Interviewer: The target is sarcolemmal membrane-associated protein: MPSALAAFSCRPNSHPFQERHVYLDEPVKIGRSVARCRPAQNNATFDCKVLSRNHALVWFDHKTGKFYLQDTKSSNGTFINSQRLSRGSEESPPCEVLSGDFIQFGVDVTENTRKVTHGCVVSTIKLFLPDGMEARRRSE

The starting antibody Fv, with heavy (HC) and light (LC) chains each numbered sequentially, is: VH: QVQLQESGPGLVKPSQTLSLTCSFSGFPINGMYISPGWIRQPSGKGLEWLAYIDYDGNKYYNPSLKSRLTISKDTSKNQVSLKITSVTAADTAVYFCARVFLFPVDYWGQGTLVTVSS VL: DIQMTQSTSSLSASVGDRVTITCRASQRINNKLAWYQQKPGKAVKLLIYYASRRASGVPSRFSGSGSGTDYTLTISSLQQEDFATYFCQQGGSTPYTFGQGTKLEIK

Here is the predicted structure of the unmutated complex.
């Protein structure tokens, strides 16, 4: 079996992105695209203006069998099920994420005199253990 | 523990239908991103992908054999089956059942030899 | 169909050697390339996936590289147990075709 996997599915009203299948053989950086790091199916790089270049980190902990998400000093925040992980530009503690959670990177930005919105990334995350079984879902 | 076990006839006469069954344990075959399928290898030759079923139930067949192949799954028994109609000596091979997780075949069965001979 | 070509069908080497095995795709496959090890009497084993990622439990002497259409498997210091047949497979489009294999033999 290769390794644990995080699948990011685009939710309604998100900035559009193609579904991601990100192997977690090592911690994976989540952030806005730059010239040397472009969006791909196997990474968590997004063409989204409201994300920081170093926005968050996701990993699988082999010792506990758990998945973690950590905000890495993003300007516009990281959210699990609508709960913000840290204040702006502050690193969060590692936060457990469960399969089926709603993850948000950034916040929507609306221009003052127009209805133009810079949308944030909103995802349903699905998590898979190294044996391919879906990880624990949040009950209730 | 993930286990894949093929069951097949061993010997099949030409023009008959070859039927294979794979029993899976340690995971449900309808799990997300799991695509059970079949690969074969004639003696001393390379591997040939035959068919698979994705988790949405879509079936994919090797185009060179498509008209003779039928793949099906039984989620209640955690089994996948393959039928090959109108067999010839060219169908003599070791048949492997396979589990694909997204792309790679991460688990293979041990294989079962099927000989097509009169 | 995407054709996968392993230009060498058989390769002789000694324990301790550095060995490379190549695989070429007939069109680009976006690094959707896997390597497998087959030994007589044993189940086929996944070594490398996505061109360069080592599967769990695979020794660090195995590595994969390449992009586009050209891919390699490298064994940095060949061990006795590494004598086997090695296959590549593409996952770019169906059918997910295999290379014809490279048999690694003891010199």
């Amino acid at each position: 079996m290769p390794s644990a996997l995080a699948a990011f599915s685009c939710r309604p009203n998100s900035h559009p992105f193609q579904e991601r299948h990100v192997y977690l053989d090592e911690p994976v950086k989540i952030g806005r695209s730059v010239a040397r790091c472009r969006p791909a199916q196997n990474n968590a790089t997004f063409d989204c203006k409201v994300l920081s270049r170093n926005h968050a980190l996701v990993w699988f902990d082999h010792k506990t069998g758990k998945f973690y998400l950590q905000d890495t000093k993003s300007s516009n925040g990281t959210f699990i099920n609508s709960q913000r992980l840290s204040r702006g530009s502050e690193e969060s503690p590692p936060c457990e994420v469960l399969s089926g959670d709603f993850i948000q990177f950034g916040v929507d930005v609306t221009e003052n005199t127009r209805k133009v919105t810079h949308g944030c990334v909103v995802s349903t995350i699905k998590l898979f253990l190294p044996d391919g079984m879906e990880a624990r879902r949040r009950s209730e | 523990q993930v286990q894949l076990q093929e069951s097949g006839p061993g010997l099949v006469k030409p023009s008959q239908t070859l039927s294979l069954t794979c029993s899976f344990s340690g995971f449900p075959i309808n799990g997300m991103y799991i695509s059970p399928g079949w690969i074969r290898q004639p003696s001393g030759k390379g591997l040939e992908w035959l068919a698979y079923i994705d988790y949405d139930g879509n079936k994919y067949y090797n185009p060179s054999l498509k008209s003779r192949l039928t793949i099906s799954k039984d989620t209640s028994k955690n089994q996948v089956s393959l039928k090959i109609t109108s067999v010839t000596a060219a169908d003599t091979a070791v048949y492997f059942c396979a589990r694909v997780f997204l792309f790679p075949v991460d688990y293979w069965g041990q294989g079962t030899l099927v000989t097509v001979s009169s | 169909d995407i054709q996968m070509t392993q230009s060498t069908s058989s390769l002789s080497a000694s324990v301790g050697d550095r060995v490379t095995i190549t695989c070429r795709a007939s069109q680009r496959i976006n690094n959707k390339l896997a390597w497998y090890q087959q030994k007589p009497g044993k189940a086929v084993k996944l070594l490398i996936y996505y061109a360069s990622r080592r599967a769990s439990g695979v020794p660090s002497r195995f590595s994969g590289s390449g992009s586009g259409t050209d891919y390699t498997l490298t064994i940095s210091s060949l061990q006795q147990e590494d004598f086997a047949t090695y296959f590549c497979q593409q996952g770019g489009s169906t059918p997910y075709t295999f290379g014809q294999g490279t048999k690694l033999e003891i010199k």

Designer: All structures and binding outcomes here are predicted, not measured.

Interviewer: Assume HC Met32Leu is introduced. Is binding predicted to drop?

Designer: No, it's predicted to stay level. Either side chain in this CDR-H1 position rests against target Phe128, so they seem to offer similar hydrophobic surfaces. The starting design remains our template.

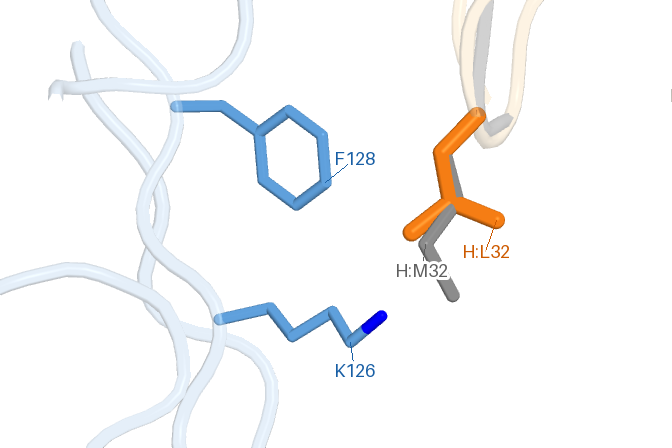
HC Met32Leu near target Lys126 and Phe128, with the old side chain gray, the new orange and target residues blue. Each close-up shows one of several predicted models, with close polar atoms joined by dashes; the text counts only contacts that most of the models share.

Interviewer: What's the likely effect of HC Pro104Leu with LC Thr94Leu?

Designer: A predicted gain in binding, and both enter the template. In CDR-H3, proline only grazes target Tyr23, whereas leucine packs against target Pro2 and Tyr23, plausibly through its longer reach. LC position 94 makes no lasting contact either way, though the replacements aren't tested separately. Elsewhere, LC Lys32 gains a hydrogen bond to target Gln41, and HC Tyr33 loses contact with target His21.

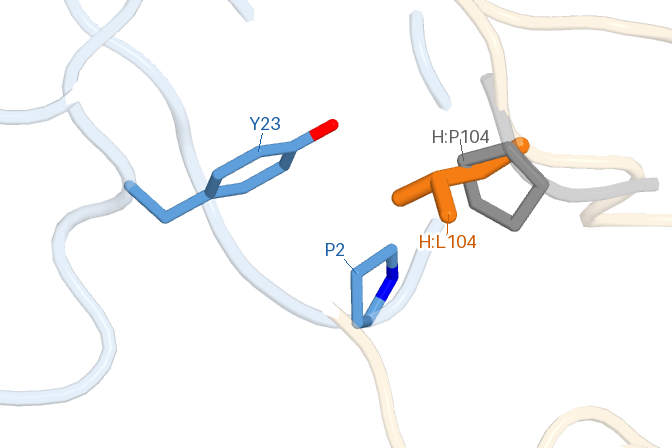
HC Pro104Leu beside target Pro2 and Tyr23.

Interviewer: If the binder carries HC Leu104Phe, does binding get stronger?

Designer: No, it's predicted to weaken sharply. No reliable binding arrangement emerges. Perhaps the rigid ring is too bulky for the space leucine fills beside target Pro2 and Tyr23.

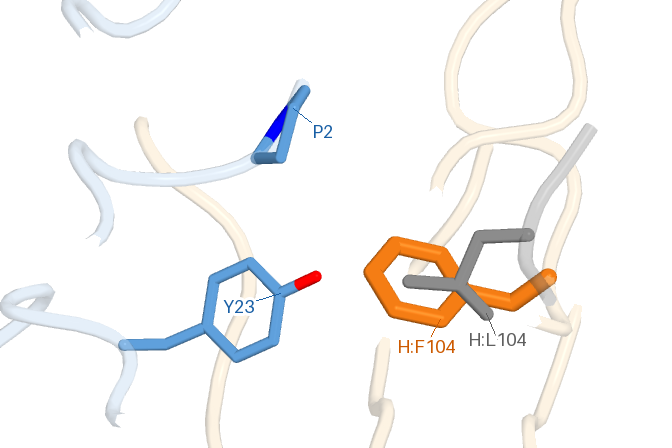
HC Leu104Phe beside target Pro2 and Tyr23.

Interviewer: Is complex formation favoured or disfavoured by LC Arg53Lys?

Designer: Favoured, in the prediction. This CDR-L2 lysine keeps arginine's salt bridge to target Asp25 and adds packing against that residue and target Tyr23. Its slimmer tip may fit more easily. It joins the template.

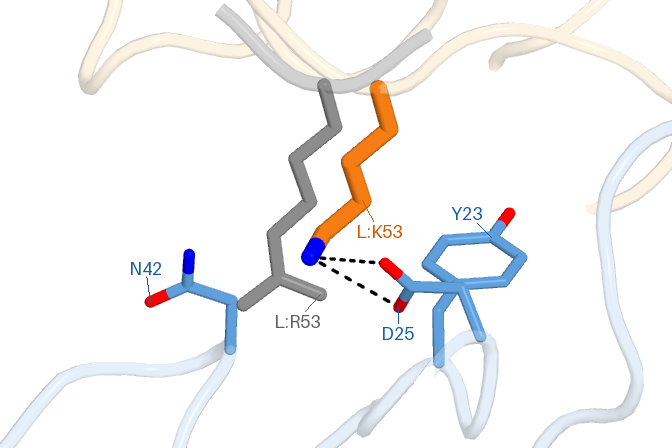
LC Arg53Lys with target Tyr23, Asp25 and Asn42.

Interviewer: Suppose HC Gly26Asp and HC Leu104Gln go in. Should binding drop?

Designer: Yes, it's predicted to drop. Asp26 in CDR-H1 loses glycine's faint contact with target Met133. Gln104 trades packing on target Pro2 for a hydrogen bond to target Tyr23, which may not repay burying a polar group. New contacts from HC Phe27 and LC Leu46 don't rescue the pair.

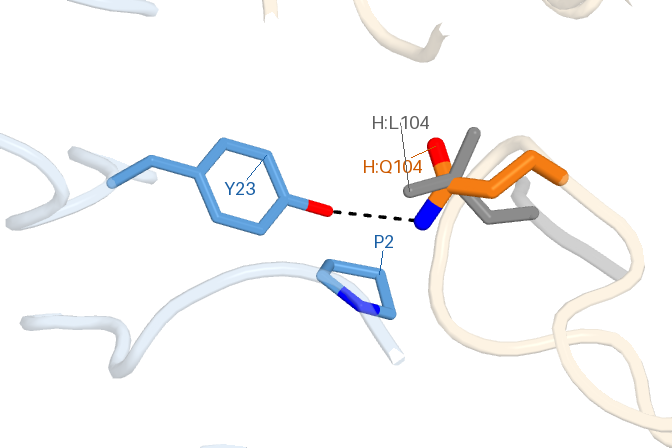
HC Leu104Gln beside target Pro2 and Tyr23.

Interviewer: What do you expect from HC Leu102Glu with LC Lys32Asp?

Designer: A large predicted loss, with no dependable placement of the antibody. In the template, Leu102 of CDR-H3 lies against target Leu5 and His21, and Lys32 of CDR-L1 hydrogen-bonds to target Gln41. Acidic side chains could upset either interaction.

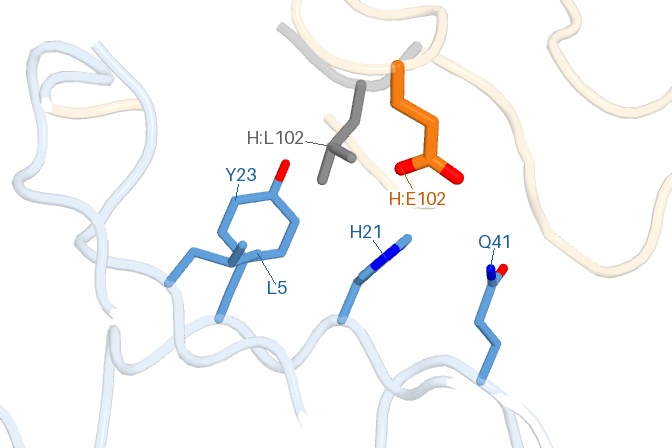
HC Leu102Glu overlaid on the template's pose, with target Leu5, His21, Tyr23 and Gln41.

Interviewer: With HC Ile34Val and HC Leu104Gly, would binding strengthen?

Designer: No, it's expected to weaken greatly, and the complex is uncertain. Ile34 in CDR-H1 only brushes target Gly132, while glycine at 104 removes the side chain covering target Pro2. I suspect the latter, but this mutant can't separate them.

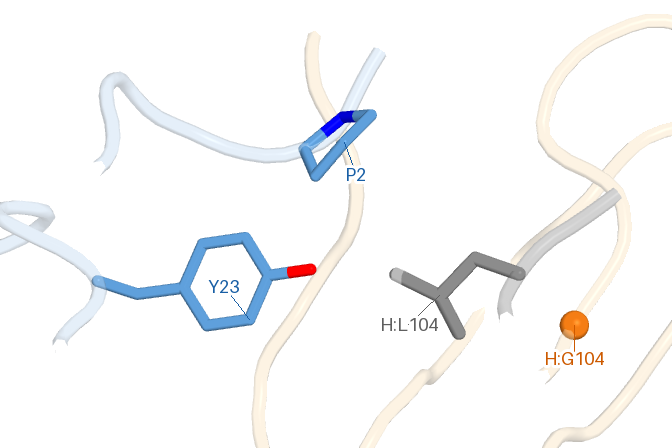
HC Leu104Gly overlaid on the template's pose, with target Pro2 and Tyr23.

Interviewer: Does HC Tyr55Gly favour or disfavour the complex?

Designer: It's predicted to disfavour it. Neither residue at this CDR-H2 site steadily touches the target, so the effect looks indirect, perhaps through a looser loop. LC Tyr49 loses its hydrogen bond to the target's Ser3 backbone and LC Lys53 slips off target Tyr23, although HC Asp106 gains contact with target Met1.

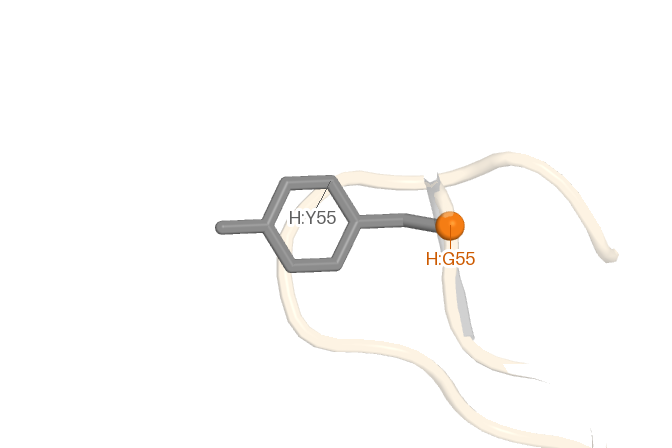
HC Tyr55Gly, with no target residue near enough to draw.

Interviewer: Assume HC Ile34His is introduced. Does predicted binding fall?

Designer: Yes, steeply, leaving no trustworthy model of the complex. Isoleucine's marginal contact with target Gly132 doesn't explain that. A polar ring may disturb the antibody's own packing.

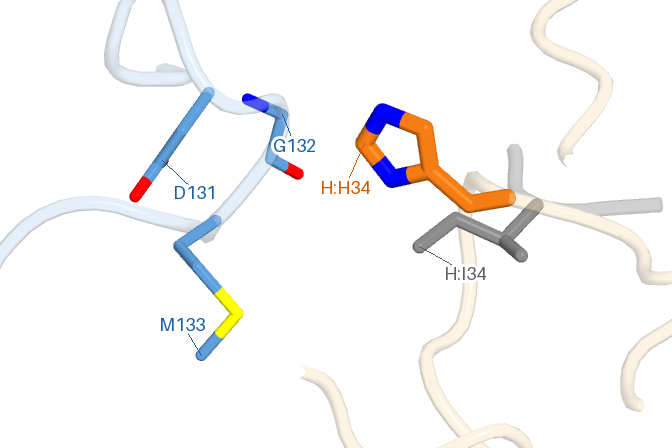
HC Ile34His overlaid on the template's pose, with target Asp131, Gly132 and Met133.

Interviewer: What's the likely effect of HC Leu104Gly alone?

Designer: A large loss in predicted binding, with no settled arrangement. So glycine is damaging even without HC Ile34Val, probably because it uncovers target Pro2 and makes CDR-H3 more flexible.

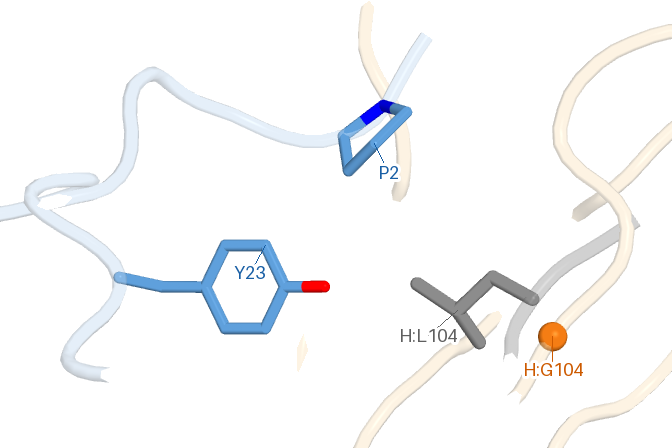
HC Leu104Gly superimposed on the template's pose, beside target Pro2 and Tyr23.

Interviewer: If the binder carries HC Leu104Ala and LC Lys53Arg, does it bind more tightly?

Designer: No, modelled binding is much weaker, and the new contacts can't be trusted. Alanine may be too short to cover target Pro2, and arginine undoes the earlier improvement beside target Tyr23 and Asp25. Both could contribute.

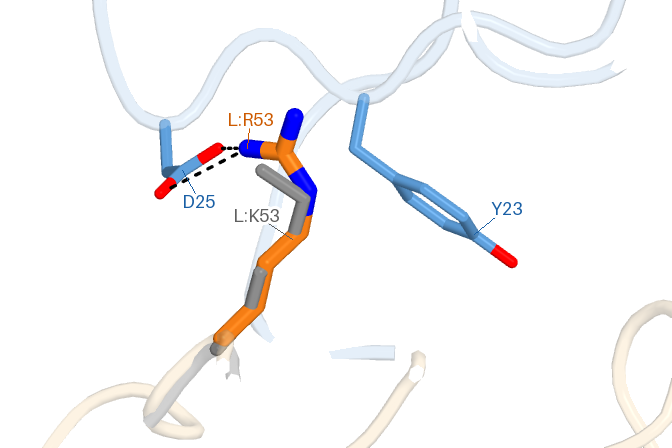
LC Lys53Arg beside target Tyr23 and Asp25.

Interviewer: Is the complex favoured or disfavoured by HC Tyr107Phe with LC Tyr50Gly?

Designer: Strongly disfavoured, by prediction. At CDR-H3 position 107, packing on target Met1 fades to a glancing touch. In CDR-L2, glycine gives up tyrosine's contacts with target Tyr23 and Asn42. Losing a whole ring plausibly costs more than losing a hydroxyl, but neither is tested alone.

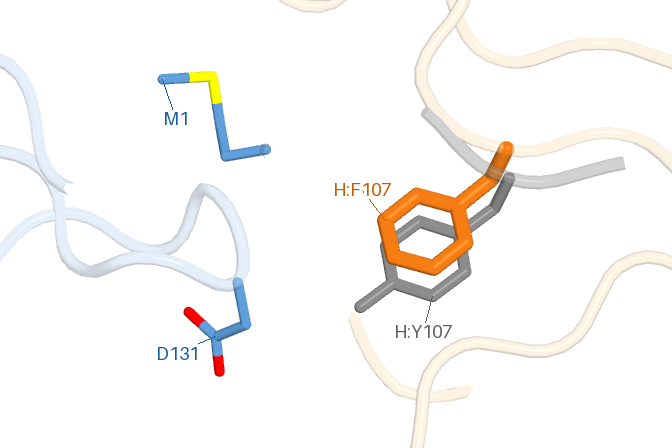
HC Tyr107Phe with target Met1 and Asp131.

Interviewer: Suppose HC Phe27Tyr and HC Arg99Tyr are introduced. Is a drop expected?

Designer: Yes, a large one is predicted, with no convincing docked structure. Phe27 in CDR-H1 only skims target Met133, while Arg99 in CDR-H3 hydrogen-bonds to the backbone of target Asp131. A stiff tyrosine may be unable to reproduce that bond.

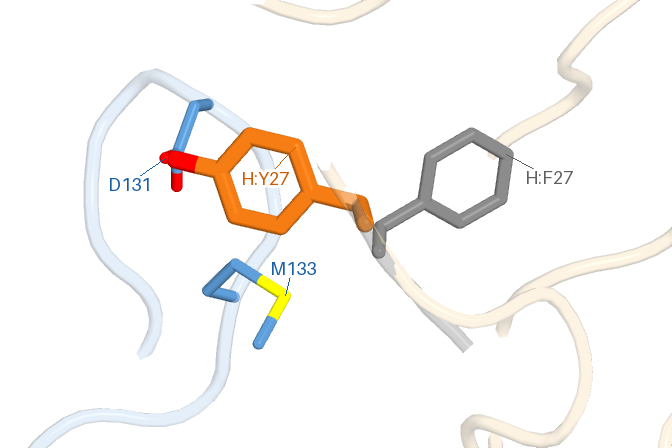
HC Phe27Tyr overlaid on the template's pose, with target Asp131 and Met133.

Interviewer: What's likely with HC Arg99His and LC Tyr49Gly?

Designer: A heavy loss in computed binding, with the antibody's position unresolved. Histidine may not reach the backbone of target Asp131. Glycine removes a framework tyrosine that packs against target Pro2 and Tyr23 and hydrogen-bonds to target Ser3. Either loss could matter.

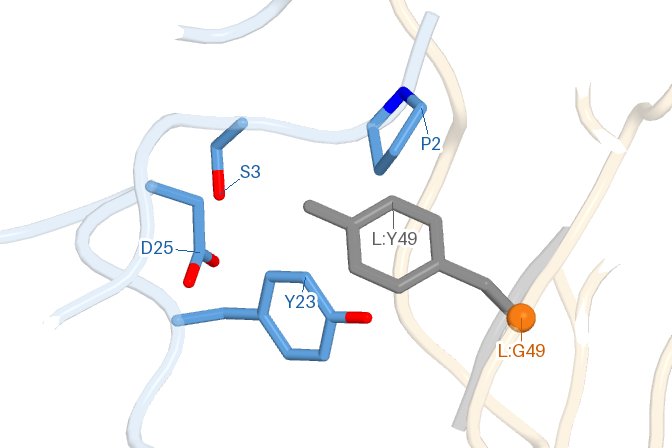
LC Tyr49Gly overlaid on the template's pose, with target Pro2, Ser3, Tyr23 and Asp25.

Interviewer: Would HC Tyr60Asn with HC Asp106Ile make binding stronger?

Designer: Yes, it's predicted to strengthen, and the template takes both. In CDR-H3, aspartate hardly reaches target Pro2, while isoleucine packs against it, plausibly a better match for that nonpolar ring. Position 60 in CDR-H2 has no stable contact before or after, so its share is unknown. HC Phe27, HC Tyr107 and LC Ser56 gain interactions with target Met133, Asp131 and Met1, respectively, while HC Leu102 leaves target Leu5.

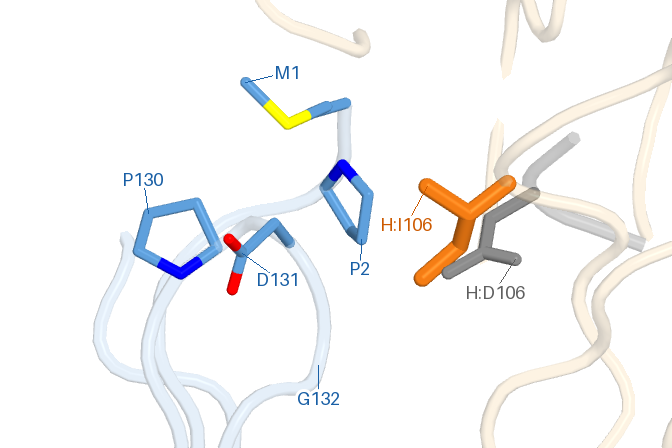
HC Asp106Ile with target Met1, Pro2, Pro130, Asp131 and Gly132.

Interviewer: Do HC Met32His and LC Lys53Asn favour or disfavour complex formation?

Designer: They're predicted to disfavour it greatly, and no clear binding mode appears. Histidine puts a more polar group where methionine meets target Phe128. The short, neutral asparagine cannot keep the salt bridge to target Asp25. Either may be responsible, and the template stands.

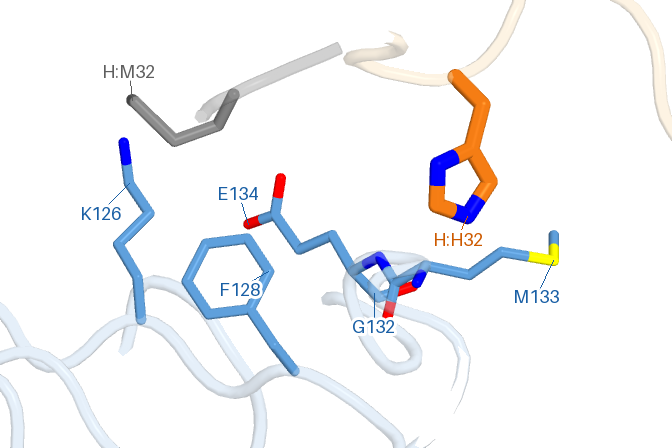
HC Met32His overlaid on the template's pose, near target Lys126, Phe128 and Met133.

Interviewer: Which design comes out best overall?

Designer: The one with HC Tyr60Asn, Pro104Leu and Asp106Ile, plus LC Arg53Lys and Thr94Leu. It is predicted to bind far better than the start, with a confidently modelled interface: VH: QVQLQESGPGLVKPSQTLSLTCSFSGFPINGMYISPGWIRQPSGKGLEWLAYIDYDGNKNYNPSLKSRLTISKDTSKNQVSLKITSVTAADTAVYFCARVFLFLVIYWGQGTLVTVSS VL: DIQMTQSTSSLSASVGDRVTITCRASQRINNKLAWYQQKPGKAVKLLIYYASKRASGVPSRFSGSGSGTDYTLTISSLQQEDFATYFCQQGGSLPYTFGQGTKLEIK

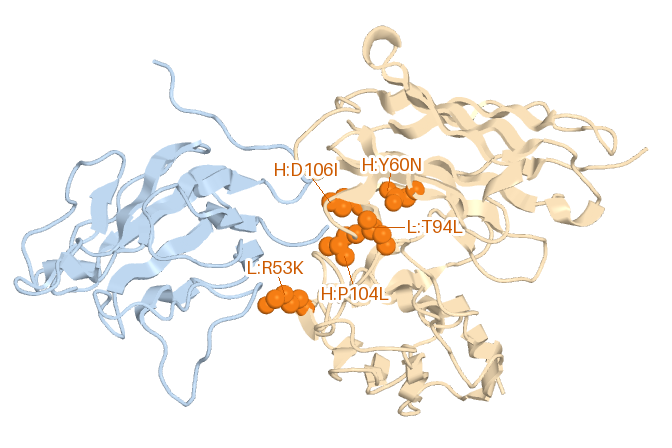
The final complex, with the target pale blue, the binder pale orange and side chains that differ from the start as orange spheres.

Interviewer: So what does this target want from a binder?

Designer: The predictions favour branched aliphatic side chains around target Pro2, namely leucine at HC 104 and, less certainly, isoleucine at HC 106. They favour LC Tyr49 and Tyr50 against target Tyr23, and lysine at LC 53 opposite target Asp25.

The target's strands take hydrophobic and aromatic cover from HC Tyr33, Phe101 and Leu102, with methionine or leucine at HC 32. Hydrogen bonds from HC Arg99, LC Lys32 and LC Ser56 reach its loops.

The predictions argue against glycine or phenylalanine at HC 104, histidine at HC 34 and glycine at HC 55, even though those last two sites make little or no contact. Paired replacements also suggest avoiding polar groups at the hydrophobic contacts, removal of the interface tyrosines, and loss of the positive charge facing target Asp25.